Scientist: The target is an anti-sigma factor antagonist from Actinacidiphila alni, possibly just one domain of it.

Target sequence: MSDHTLTVSSQPHALGATVIGVRGELDQHTAPQLHDALADAPFTPGGRVILDLAALHYCDSTGITALIAAYQLADRSGARLTLAGPREDLMRLFSVLGIDQLFVVQPTVEEAVASEGHH

Starting nanobody, numbered sequentially along the chain: QVQLQESGGGLVQAGGSLRLSCVASGRTLSSAINVWFRQAPGKERKFVAAIIEELTIYAESVKGRFTISRDNAKNTVHLQMNSLKPEDTAVYYCHSYYDDDDSEYWGKGTQVTVSS

Where is the site?

Colleague: It lies mostly on the target's helices, from S61 to D75 and from L93 to L102, with D60 and G98 in loops. All the structures and effects we discuss come from computation, not experiment.

Scientist: The first design is E53L, in CDR2. The binder's glutamate hydrogen-bonds to the target's T62. What happens?

Colleague: Predicted binding is about the same. Leucine only grazes the target's T62 and T65, so that hydrogen bond seems dispensable. The starting nanobody remains the parent, the design we build on.

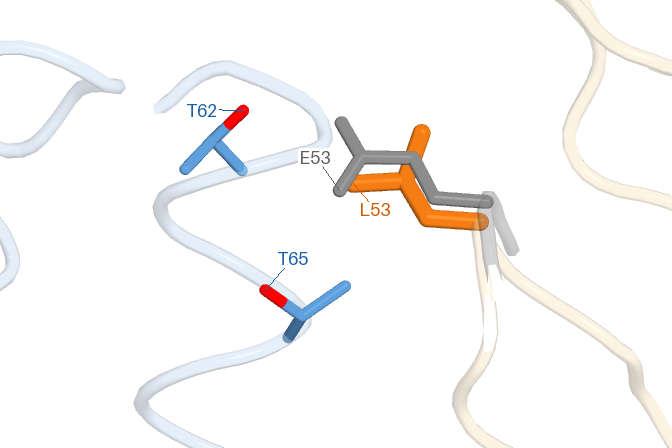
E53L beside target T62 and T65, with the old side chain gray, the new one orange and target residues blue. Dashes in these pictures mark polar contacts in a single prediction; the text counts only contacts that most of the models share.

Scientist: And L55I+T56G? In CDR2, L55 rests against the target's T65 and I68, and T56 brushes its Q72.

Colleague: The design underperforms badly in silico. Isoleucine only skims the target's T65 and Q72, glycine makes no lasting contact, and the binder's H95 loses target V96. Earlier branching and a more flexible backbone may unsettle the loop, but the effects can't be separated.

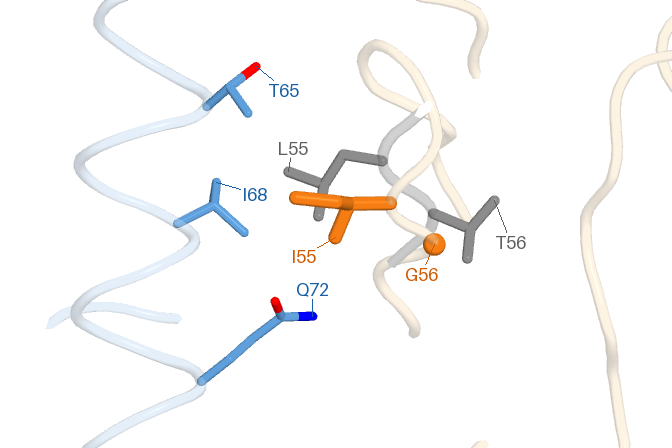
L55I+T56G with target T65, I68 and Q72.

Scientist: In CDR3, what about D99Y+E104T? D99 hydrogen-bonds to the side chain and backbone of target S61, close to the like-charged D60. E104 grazes target V96.

Colleague: Predicted binding is far weaker, and the model can't place the nanobody reliably. Losing the bonds to S61 is a plausible cause, though either swap could contribute.

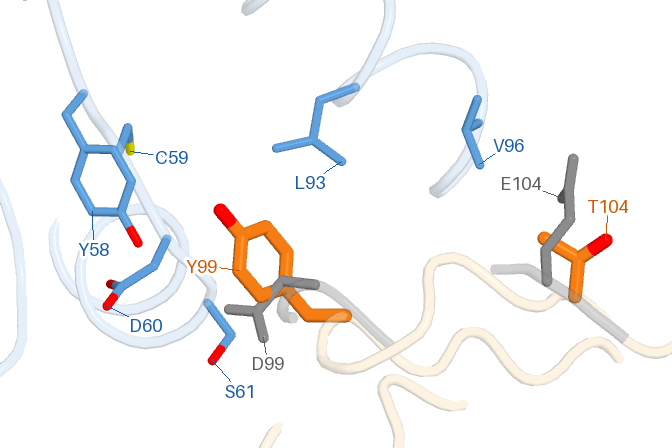
D99Y+E104T with target residues including D60, S61 and V96.

Scientist: Then Y97S+D99H? The binder's Y97 lies against the target's L93, V96 and L97, while D99 holds target S61.

Colleague: That is expected to reduce affinity sharply, with no trustworthy binding position. Removing both an aromatic ring from a hydrophobic patch and a carboxylate from its partner may leave CDR3 too little to hold.

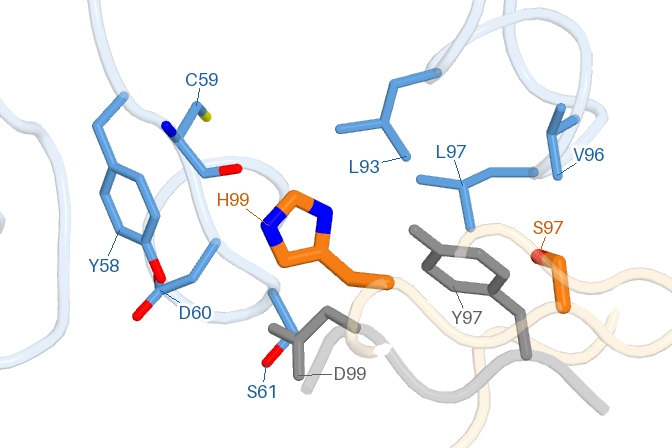
Y97S+D99H with target residues including S61, L93, V96 and L97.

Scientist: How does E53H+Y97T fare? It replaces the glutamate bonded to target T62 and the tyrosine covering that patch.

Colleague: It is predicted to diminish binding greatly, again leaving the pose uncertain. Since E53 can be replaced, I suspect the missing ring, although histidine isn't tested alone.

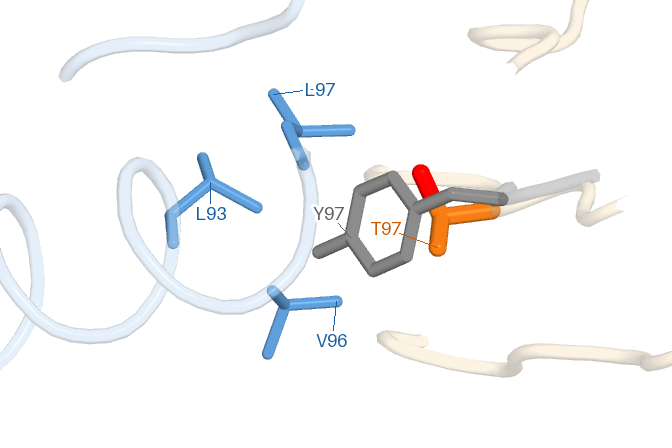
Y97T with target L93, V96 and L97.

Scientist: What about S31E in CDR1, where serine has no lasting contact with the target?

Colleague: Predicted binding hardly moves. Glutamate finds no partner either, presumably because the position is too far from the target.

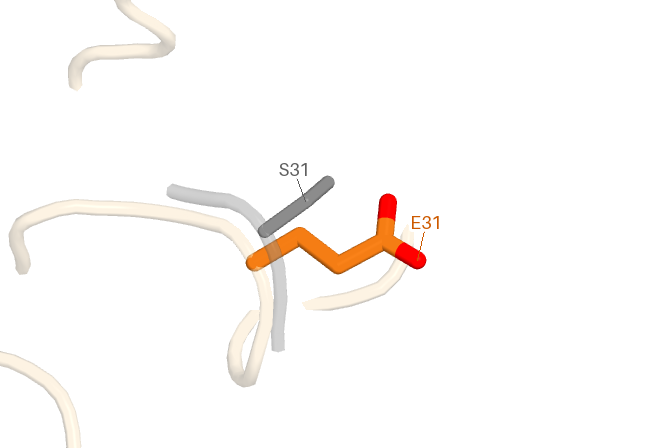
S31E, with no target residue near enough to draw.

Scientist: Now E53D+L55I, changing the CDR2 residues that meet the target's T62, T65 and I68?

Colleague: It underperforms the parent in silico. The shorter aspartate no longer reaches T62, and isoleucine keeps T65 but loses I68. Both designs containing L55I lose ground, so its shape may fit poorly, but each has another swap too.

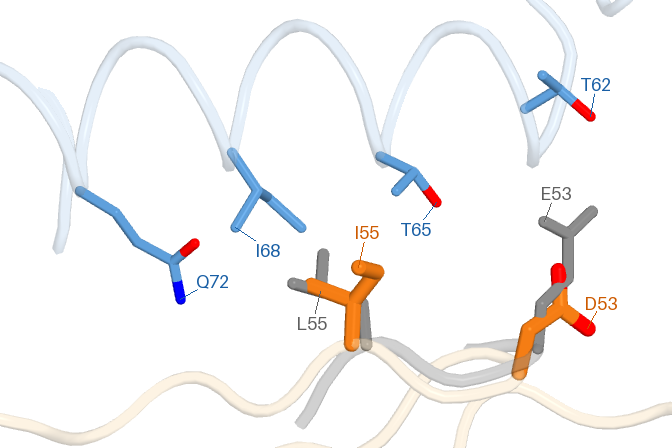
E53D+L55I with target T62, T65, I68 and Q72.

Scientist: Consider H95E+E104L, in CDR3. H95 sits against target V96, which E104 only brushes.

Colleague: This pair is predicted to boost binding and becomes the parent. L104 now presses against V96, while E95 lightly touches the target's V96 and L97. Leucine is a more natural neighbour for valine than a carboxylate is, though the gain belongs to the pair.

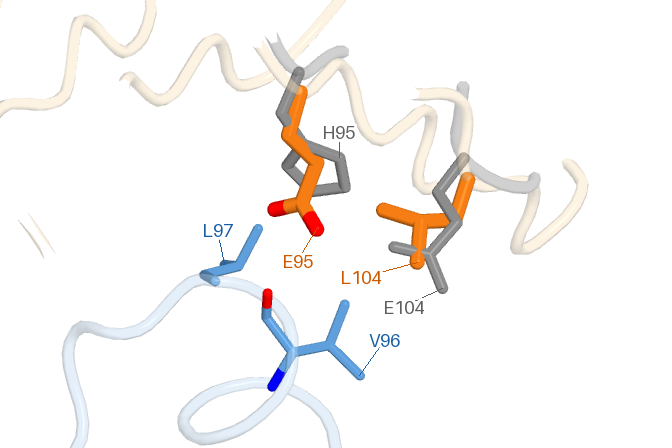
H95E+E104L with target V96 and L97.

Scientist: What if that leucine, lying against target V96, changes through L104D?

Colleague: Predicted binding is much weaker. Aspartate still meets V96, the binder's E95 settles against target L97, and its R45 gains a backbone hydrogen bond with target Q101. Those contacts probably can't repay the cost of taking water away from a charge on a hydrophobic surface.

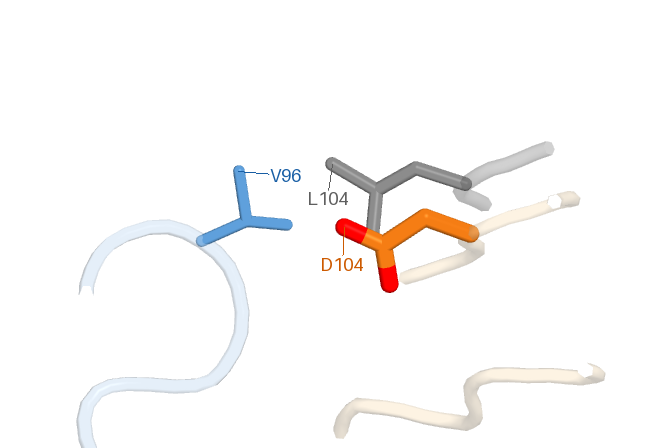
L104D with target V96.

Scientist: And V35L, in CDR1? The valine just reaches target L97.

Colleague: Expected affinity drops steeply, and no dependable pose emerges. Even a residue with little target contact can matter: this one may occupy a tight space that can't take an extra carbon.

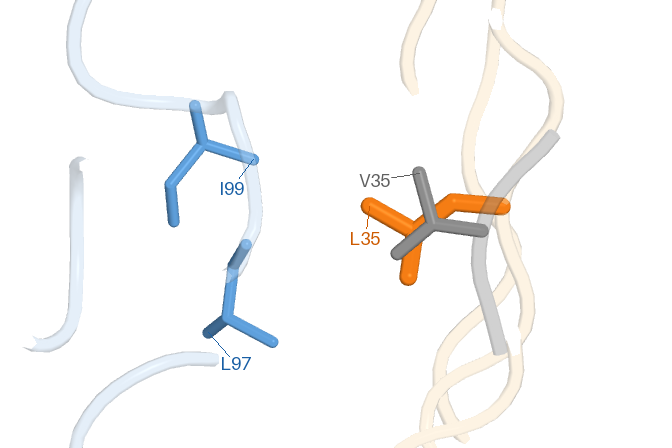
V35L with target L97 and I99.

Scientist: What does E95K do? The binder's glutamate lightly touches target V96 and L97.

Colleague: The charge reversal is predicted to diminish binding. Lysine hydrogen-bonds to the backbone of V96, but the binder's I52 loses target T65. Perhaps fitting in the long, positive side chain shifts the nanobody.

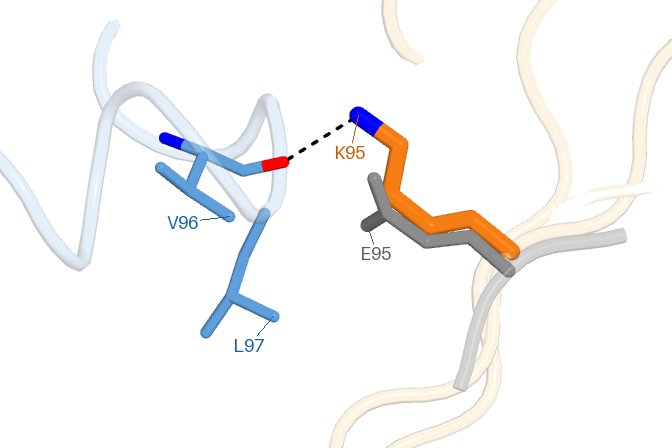
E95K with target V96 and L97.

Scientist: How about E53T, at the glutamate bonded to target T62?

Colleague: It performs on a par with the parent in silico. Threonine makes no persistent contact, which again suggests that bond contributes little here. We keep glutamate.

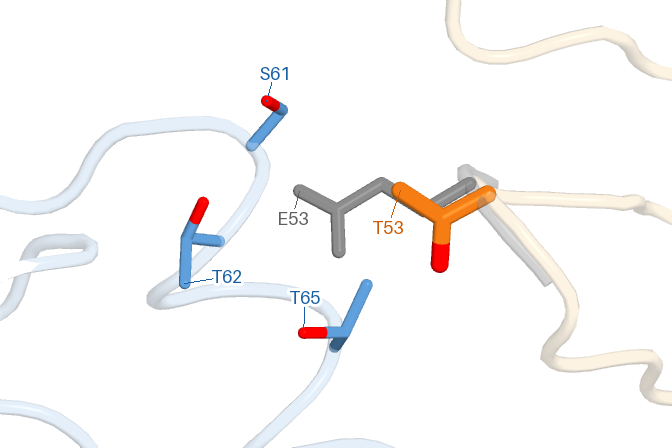
E53T with target S61, T62 and T65.

Scientist: And V35T, at the valine that grazes target L97?

Colleague: Predicted binding is weaker. Threonine hydrogen-bonds to the backbone of L97, yet the binder's framework F37 loses its contact with that leucine. Threonine is about valine's size, so together with V35L this suggests a position that needs to be both small and nonpolar.

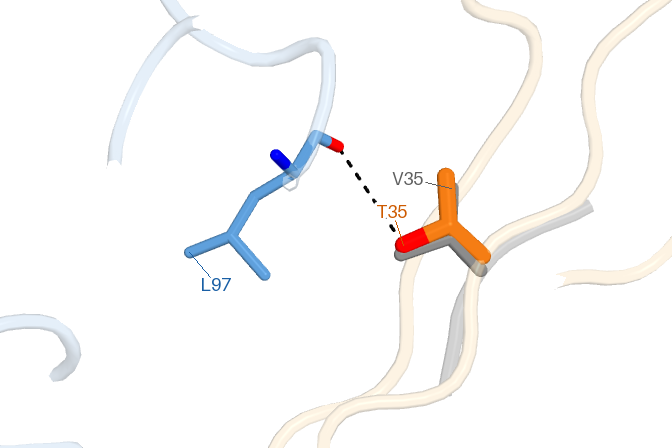
V35T with target L97.

Scientist: Take L55A+D102N. L55 covers the target's T65 and I68, and the binder's D102, in CDR3, has no regular partner.

Colleague: Expected affinity is essentially unchanged, so the parent stays. Alanine retains T65, asparagine remains unengaged, and the binder's I52 gains target S61. Losing I68 is apparently tolerable, so that loss alone is unlikely to explain the L55I designs.

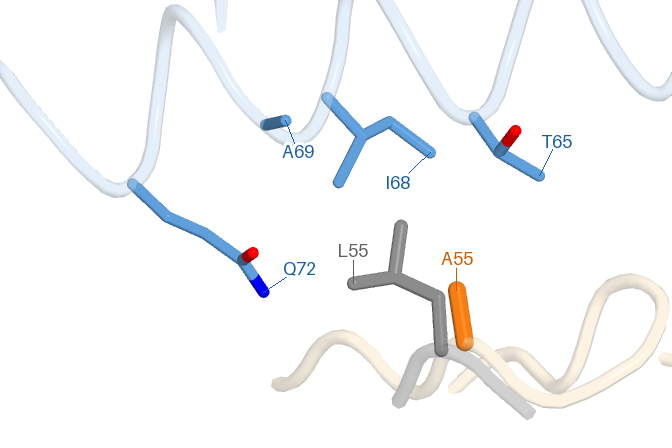
L55A with target T65, I68, A69 and Q72.

Scientist: What about L104F, at the leucine against target V96?

Colleague: In silico it is about level with the parent, which we keep. The ring spreads over the target's L93, V96 and L97, while the binder's F47 gains target Q101 and its E95 gains V96. Hydrophobic character seems to matter more here than added contact.

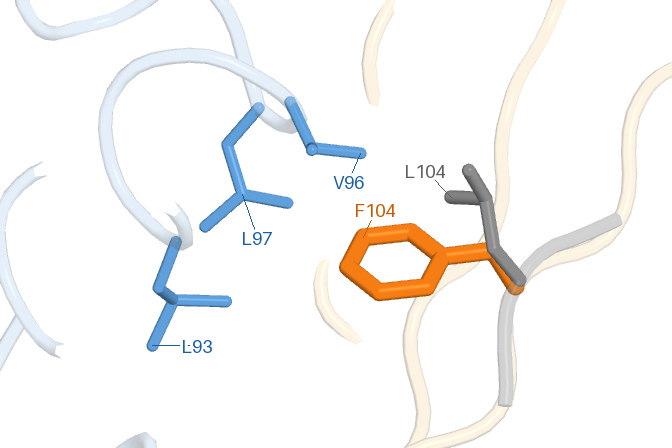
L104F with target L93, V96 and L97.

Scientist: Then E53Y+T56N? E53 bonds to target T62, and in this parent T56 has a backbone hydrogen bond with target Q72.

Colleague: The pair is expected to reduce affinity substantially. Tyrosine bonds to target S61 and lies against S61 and T65, and asparagine preserves the Q72 bond. The binder's Y97 gains target V96, while its I57 loses target Y71. These contacts don't explain so large a drop.

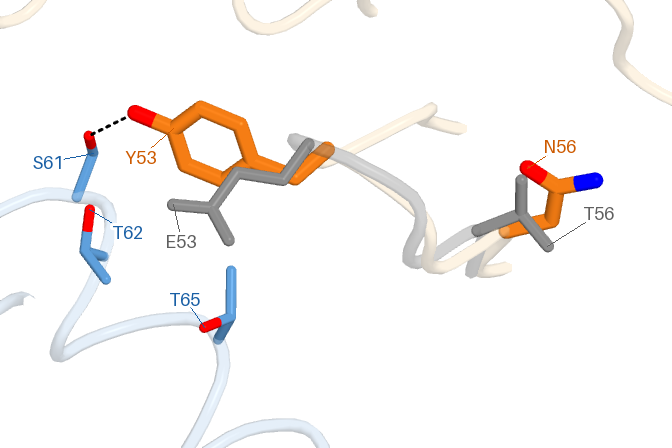
E53Y+T56N with target S61, T62 and T65.

Scientist: What happens with D99E? The binder's aspartate bonds to the side chain and backbone of target S61, near the negative D60.

Colleague: It outperforms the parent in silico and takes its place. Glutamate keeps those bonds and also touches D60, despite the like charge. The binder's E53 gains hydrogen bonds to target S61 and the T62 backbone and sits closer to T62, though its I33 loses S61. The extra methylene may let both loops settle more comfortably.

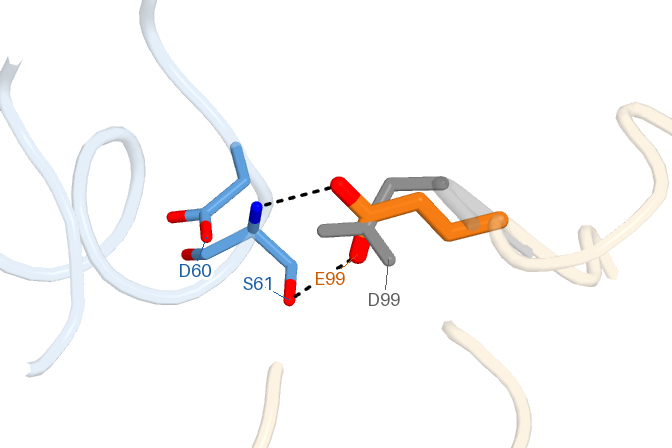
D99E with target D60 and S61.

Scientist: And I57V+D102E? In CDR2, I57 contacts the target's I68, Y71 and L102. In this parent, the binder's D102 forms a salt bridge with target R92.

Colleague: Predicted binding is stronger, and both swaps carry forward. Valine keeps the same neighbours, glutamate gives up the salt bridge, and the binder's Y97 loses target V96. The smaller valine might fit more easily, but the contacts don't account for the gain, and neither swap is tested alone.

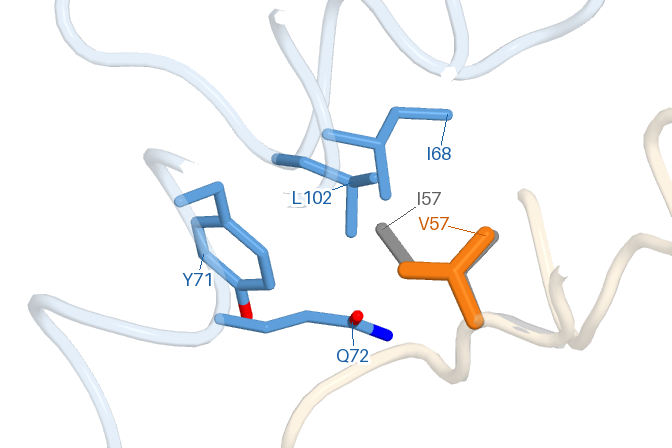
I57V with target I68, Y71, Q72 and L102.

Scientist: Which design is best overall?

Colleague: That last one, carrying I57V+H95E+D99E+D102E+E104L. It far outperforms the starting nanobody in silico, and its interface is modelled with confidence.

Its sequence: QVQLQESGGGLVQAGGSLRLSCVASGRTLSSAINVWFRQAPGKERKFVAAIIEELTVYAESVKGRFTISRDNAKNTVHLQMNSLKPEDTAVYYCESYYEDDESLYWGKGTQVTVSS

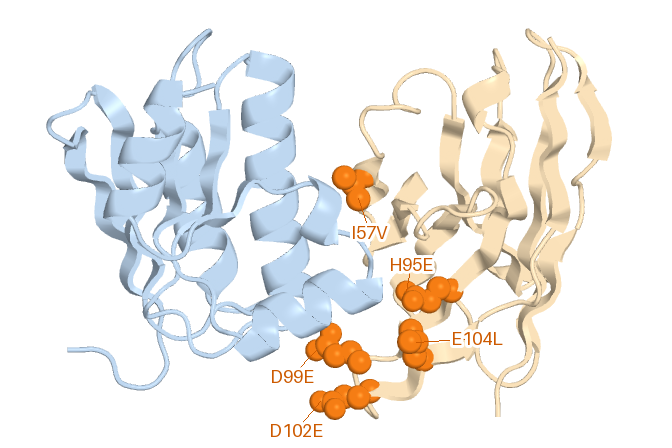
The final complex, with the target pale blue, the binder pale orange and side chains that differ from the start as orange spheres.

Scientist: So what does this target want from a binder?

Colleague: The predictions favor nonpolar cover for the target's L93, V96 and L97. The binder supplies it with an aromatic Y97 and leucine at 104, where phenylalanine does about as well. Its I33, F37 and F47, never varied, extend that cover over target L97, G98, I99 and L102. Binder position 35 does best as valine, small and nonpolar.

At target S61, they favor a hydrogen-bonding carboxylate at binder position 99, glutamate over aspartate, even with target D60 nearby. Along the helix bearing T65, I68 and Y71, the binder uses the aliphatic I52, L55 and V57. Its T56 backbone bonds with target Q72, and its K63 pairs with target D75. Binder positions 31 and 53 tolerate the single swaps tried.

They disfavor aspartate at binder position 104, lysine at 95, and extra bulk or polarity at 35. With less certainty, because the swaps come in pairs, avoid shrinking Y97, putting rings at 53 or 99, using isoleucine at 55, or replacing T56. A new hydrogen bond is not enough by itself: several designs gain one and still have weaker predicted binding.